Engineer: The target is a bacterial 2-hydroxychromene-2-carboxylate isomerase: MQTVDFYFDYSSTNSYFAAFMLPEICARHDAHVRWLPLHLAALFRGTGFDVMAMTPRKARYLWRDHARYAEFTGLPFRKPSRFPIKTAQALRATLAIPVLSDATMSLTDVSSLRHETDIQRFAQAVFRAYWERDEDIARPEVIAKVARESGFDGERLIKLADSPMARDALASVTEMATDRGVFGAPTFFVGDEMFWGKDRLDFVERLLERGQE

The starting minibinder is: PSAKELAEELIEEVNSVNDEEFAKRADSYVKALVVIFNKLDKKAESDEDFDILEDLYDSLFVFVVKFMFNPDDPDAHESFKKLAQRFLKLAKR

This is the structural model for those sequences.
Amino acid sequence: MQTVDFYFDYSSTNSYFAAFMLPEICARHDAHVRWLPLHLAALFRGTGFDVMAMTPRKARYLWRDHARYAEFTGLPFRKPSRFPIKTAQALRATLAIPVLSDATMSLTDVSSLRHETDIQRFAQAVFRAYWERDEDIARPEVIAKVARESGFDGERLIKLADSPMARDALASVTEMATDRGVFGAPTFFVGDEMFWGKDRLDFVERLLERGQE
Amino acid sequence: PSAKELAEELIEEVNSVNDEEFAKRADSYVKALVVIFNKLDKKAESDEDFDILEDLYDSLFVFVVKFMFNPDDPDAHESFKKLAQRFLKLAKR
């Protein structure tokens, strides 16, 4: 059974779109999504920071293009009143979901964290809270509320997310992403093949189809 | 020079310019904060230091992205002043 690694950050508009497209693609091809929280600010810190790479002209185009893409696909979308937003706590919470679901899981071994159905449910809820409902996912009480709505102990989740172990876990996942050549979000891996951007999911699907044959 | 000295010099410079001058020089001011950040990061030893530095870097990242999307934002100069003061506060510890 094939696995697609999905590196995402909640602050990434294209990660939002991919978070709802990729699971459907994987379901059609009897594949699994491995949800890998990626702290974009930390990634850029570790790989060399070029704060002025994006131009205002390109930013205006991309914002309009996001709106067109949402309209075309029918995915609920609104421009958040708080953009960009701090996401480190929400990303740490996402890594901690398996620990709530399974007492044998530990943040000290991120490579063994598994509960992809629970991670997906929580991650999609956080994406909707931010991109559909304009909620302030930088606030722990909002993250906890989203967790409770998704069937998790929100108070315990935030306690785990604020731990030194969760900080180190997110740093470890981000460092591993850097070592694999990841430079942005969303990024997908099918085996050793890396794709960047939600508009590359057709190629991801073609590789999954080929691997079934 | 120390992170404290660099932060004090940056704040003095940023306080001395108007919004138009700030916008023209913003790239160099952000680069100065990155230098200060790197000095503070090298000195960090405790979990508290690591938590503060993570939040400061997130705040710098948010500022940069916001400025890129809204270069004419009338609040950018004041927002940067507040951010630079947070760097100085850490540098004084």

Analyst: All structures and effects here come from computed predictions and comparisons between them, not from measurement.

Engineer: The first candidate changes the binder's S to Y at position 59. What happens?

Analyst: S59, on helix 3, hydrogen bonds to the target's K86. The change brings a large predicted loss, so the starting design remains the template. With tyrosine, the binder cannot be placed reliably on the target. The ring probably needs more room than this small polar site offers.

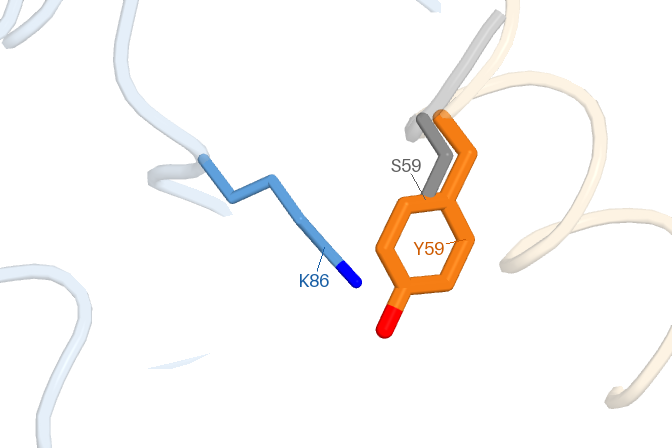
S to Y at position 59, with the old side chain in gray, the new one in orange and the target's K86 in blue. Here and below, any dashes link polar atoms that lie close in one sampled model; the text counts only contacts that most of the models share.

Engineer: What about V to A at position 64?

Analyst: V64, also on helix 3, rests against the target's V51. The predicted effect is positive, and this candidate becomes the template. Alanine only grazes V51, so the contacts offer no clear explanation. A smaller side chain may let the helix settle more comfortably.

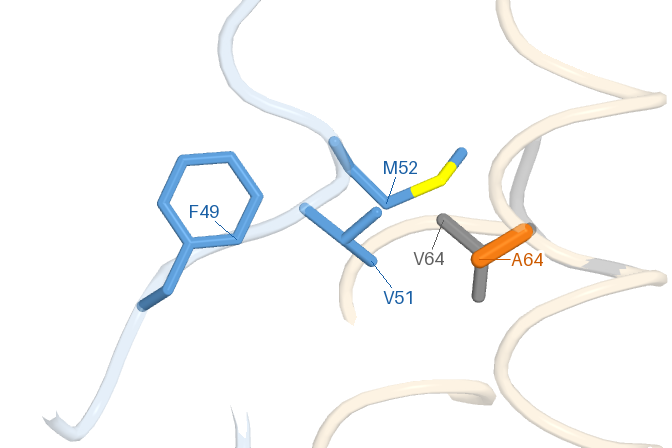
V to A at position 64, with the target's F49, V51 and M52.

Engineer: With A64 in place, how does D to P at position 55 fare?

Analyst: D55 forms a salt bridge from helix 3 to the target's K86. Predicted affinity is far lower, and the template keeps aspartate. No dependable bound arrangement emerges. Proline removes the charge and tends to disrupt a helix, and either could be responsible.

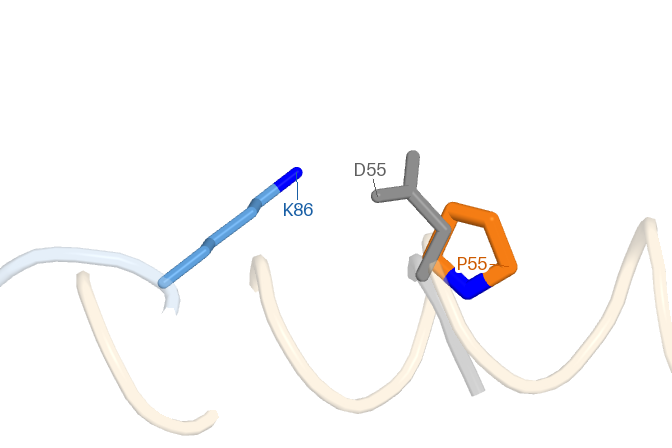
D to P at position 55, with the target's K86.

Engineer: And M to F at position 68?

Analyst: M68, near the end of helix 3, lies against the target's M54. Predicted binding is essentially unchanged, so methionine stays. The ring only brushes the target's M54, T55 and P56, perhaps trading close packing for a broader, lighter touch.

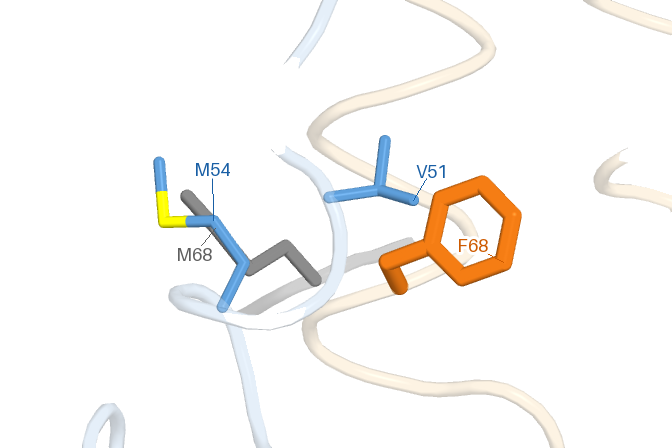
M to F at position 68, with the target's V51 and M54.

Engineer: What does V to L at position 62 do?

Analyst: V62 on helix 3 nestles against a target loop at P84, I85 and K86. The change is computed to be strongly unfavorable and is dropped. Leucine touches the same residues, but farther along the helix the binder's D47 loses the target's P164 and R167, and the binder's F50 also leaves R167. The extra bulk may lever the helix away from that patch.

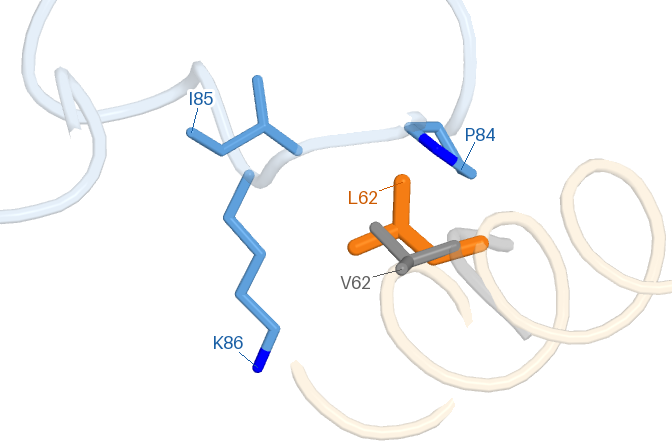
V to L at position 62, with the target's P84, I85 and K86.

Engineer: On helix 2, what comes of D to E at position 41?

Analyst: In the template, D41 only just reaches the target's R45. The predicted effect is neutral, and the change is not kept. The longer glutamate makes a salt bridge with R45, while the binder's F61 loses its packing on the target's L40. These may offset each other.

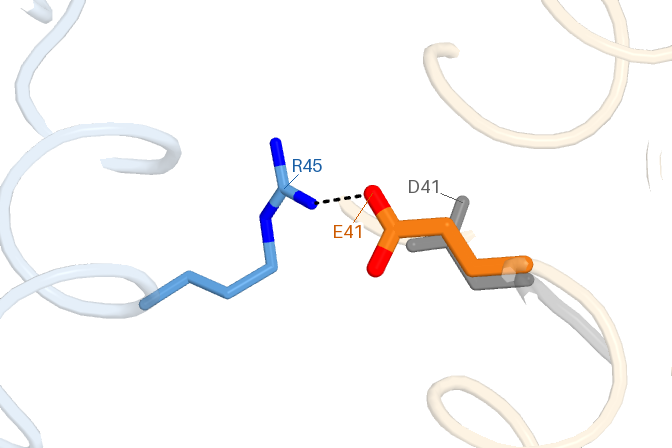
D to E at position 41, with the target's R45.

Engineer: How about D to Y at position 47?

Analyst: D47, early in helix 3, sits against the target's P164 and pairs with its R167. Tyrosine is predicted to weaken binding, so D47 stays. The ring preserves the P164 contact but cannot form the salt bridge, which suggests that the charge matters here.

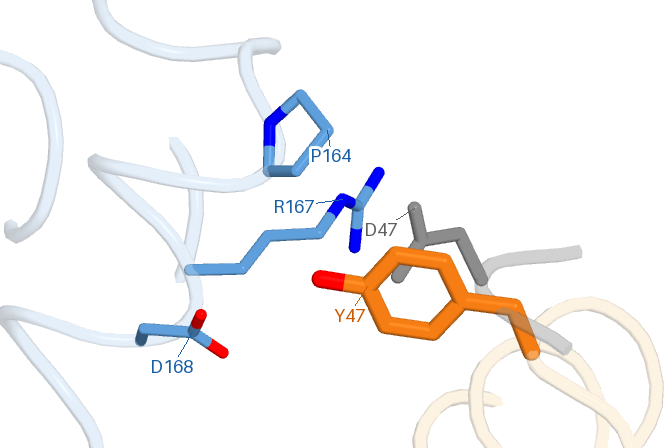
D to Y at position 47, with the target's P164, R167 and D168.

Engineer: What happens with D to Y at position 55?

Analyst: This replaces the aspartate paired with the target's K86. The predicted effect is strongly negative, and the template stands. Tyrosine makes only glancing contact with K86. The binder's R86 is no longer close to that like charge, but any relief appears too small to make up for the missing salt bridge.

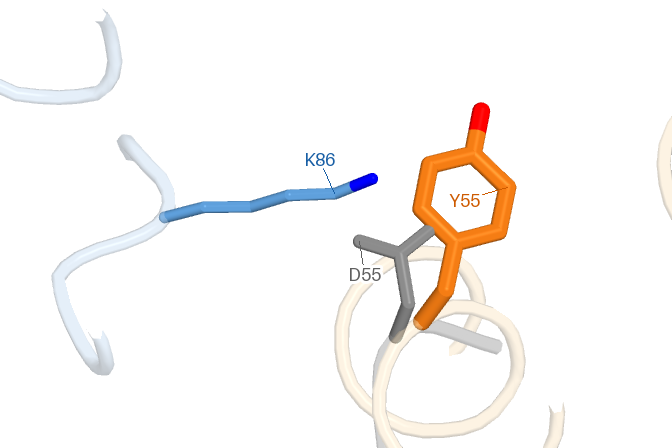
D to Y at position 55, with the target's K86.

Engineer: And F to E at position 69?

Analyst: F69, at the end of helix 3, leans on the target's F83 in the template. There is a predicted gain, so E69 joins A64 in a new template. Glutamate lies against the target's A59, W63 and F83, hydrogen bonds to W63 and forms a salt bridge with K79. Its carbon stem probably supplies enough packing, while its charged tip reaches polar partners that phenylalanine cannot satisfy.

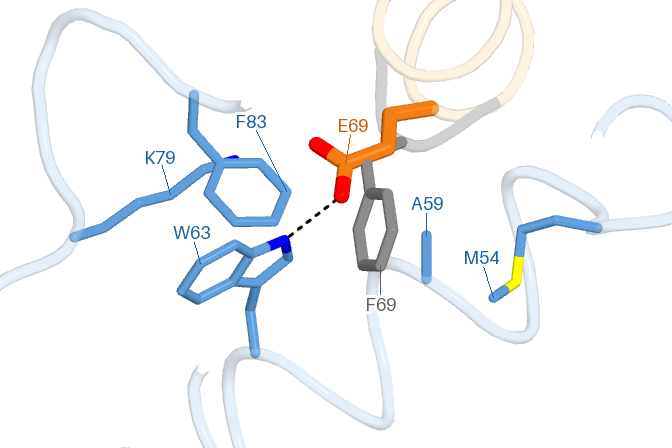
F to E at position 69, with the target's M54, A59, W63, K79 and F83.

Engineer: From that template, what does E to D at position 54 give?

Analyst: E54 on helix 3 forms a salt bridge with the target's R92. The change is predicted to weaken binding greatly and is set aside. Aspartate pairs with the target's R45 instead. The binder's D51 gains packing on the target's R167, but the binder's D47 and F50 lose theirs on P164 and R167, respectively. The charge is the same, so reach is the likely issue: aspartate is a carbon shorter.

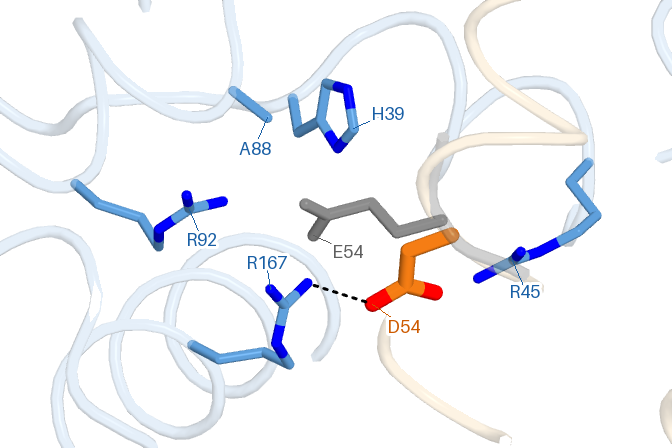
E to D at position 54, with the target's H39, R45, A88, R92 and R167.

Engineer: How does D to Q at position 55 turn out?

Analyst: D55 still pairs with the target's K86. Glutamine gives a large predicted loss and is not carried forward. The binder's placement becomes uncertain. Glutamine is polar and suits a helix, so taken with proline and tyrosine, it points to the missing negative charge as the shared problem.

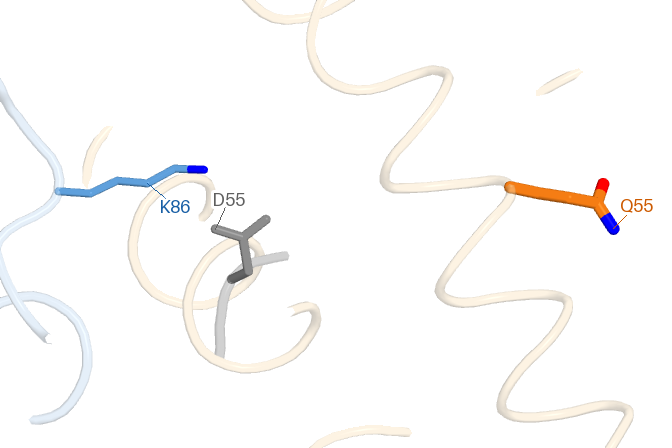
D to Q at position 55, laid onto the template's pose, with the target's K86.

Engineer: What about M to L at position 68?

Analyst: In this template, M68 touches the target's M52 and M54. Predicted affinity is much lower with leucine, so methionine remains. The local contacts survive, yet the target's distant R167 loses its salt bridge to the binder's D47 and its packing with F50. Leucine's branched shape might tilt the helix, but the bulkier phenylalanine is tolerated in an earlier template, so the cause is unclear.

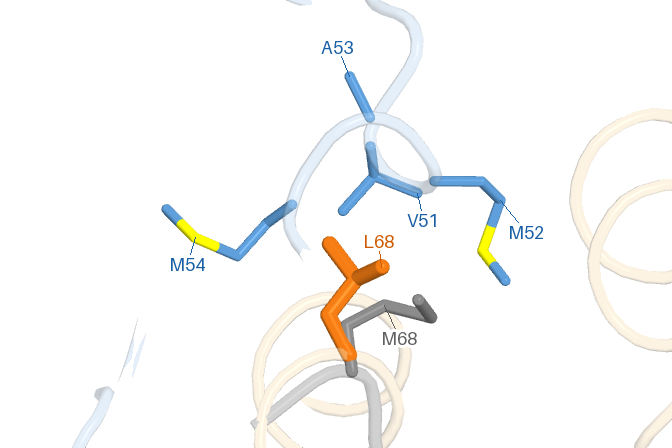
M to L at position 68, with the target's V51, M52, A53 and M54.

Engineer: And D to E at position 27?

Analyst: D27 on helix 2 sits near a like charge, the target's D50. Predicted affinity stays about level, and the template is retained. Glutamate trades that proximity for packing against the target's M52, so neither interaction seems to matter much.

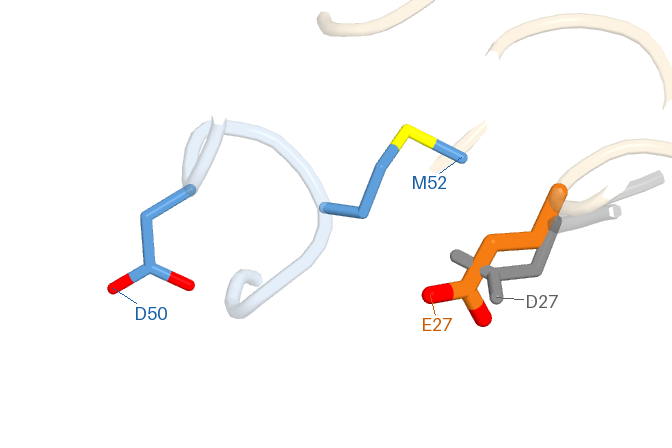
D to E at position 27, with the target's D50 and M52.

Engineer: Next door, what is the effect of A to E at position 26?

Analyst: A26 on helix 2 has no consistent contact with the target. The change is computed to be unfavorable, and alanine stays. Glutamate finds no steady partner either, so the contacts do not explain the result. It might disturb the binder's own fold.

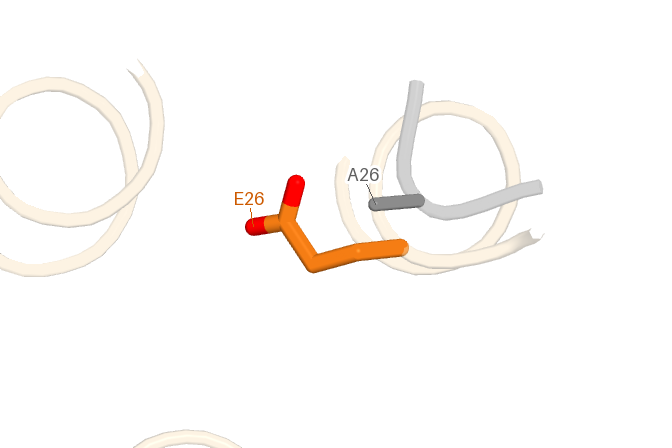
A to E at position 26, with no target residue near enough to be drawn.

Engineer: What does Y to D at position 57 do?

Analyst: Y57 on helix 3 rests on the target's A41 and R45. The change is predicted to strengthen binding greatly, and D57 enters the template. Aspartate lies against the target's A42 and R45 and forms a salt bridge with R45. Elsewhere, the binder's V34 now meets R45, its D47 gains a backbone hydrogen bond to the target's R167, and its D51 pairs with the target's R92. A compact acid probably both complements the arginine and lets the binder seat more closely.

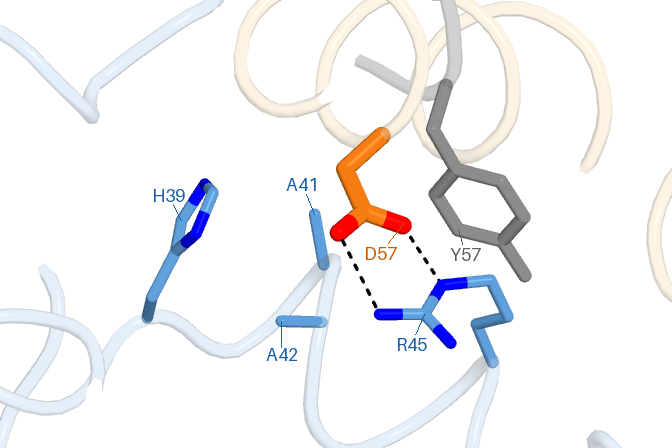
Y to D at position 57, with the target's H39, A41, A42 and R45.

Engineer: And D to W at position 57?

Analyst: That replaces the aspartate touching the target's A42 and paired with R45. The predicted effect is sharply negative, so D57 is kept. Tryptophan contacts the target's A41 and R45 and hydrogen bonds to the A41 backbone, but the binder shifts. Its L88 meets R45, while its V30 and V34 leave the target's F49, and V34 also leaves R45. As with tyrosine, a large neutral ring seems to suit this site less than a small acid.

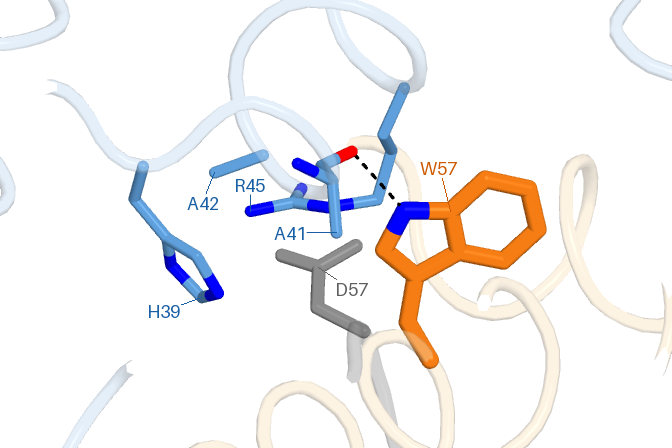
D to W at position 57, with the target's H39, A41, A42 and R45.

Engineer: Which candidate is best overall?

Analyst: The one combining V to A at position 64, F to E at position 69 and Y to D at position 57. Its predicted affinity is far higher than the starting design's, and its interface is modelled with confidence.

Its sequence is: PSAKELAEELIEEVNSVNDEEFAKRADSYVKALVVIFNKLDKKAESDEDFDILEDLDDSLFVFAVKFMENPDDPDAHESFKKLAQRFLKLAKR

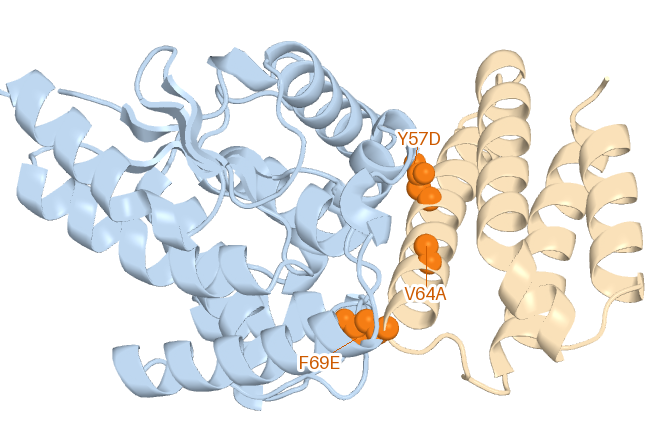
The whole final complex, with the target in pale blue, the binder in pale orange and the side chains that differ from the start as orange spheres.

Engineer: What does this target want from a binder?

Analyst: The predictions favor an acidic face on helix 3, matched to the target's basic residues. The binder's D47 and D51 pair with R167, D51 and E54 with R92, D55 with K86, and D57 with R45. Length appears to count alongside charge, with glutamate preferred over aspartate at position 54. At position 69, glutamate is favored over phenylalanine, and it retains its hydrogen bond to the target's W63 in the final model, though not the K79 salt bridge.

Beside these charges, the predictions favor modest side chains: serine at position 59 by the target's K86, valine at 62 against its P84 and I85, and alanine at 64 against its F49. Position 68 accepts methionine or phenylalanine. The binder's D58, F61 and V65, and V30 and V34 on helix 2, also line the modelled interface, but no candidate tests them.

The predictions argue against removing the charge at positions 47 or 55, placing large rings at 57 or 59, using leucine at 62 or 68, and putting glutamate at 26. They also favor checking the whole interface, because even a conservative change can keep its local contacts while distant ones are lost.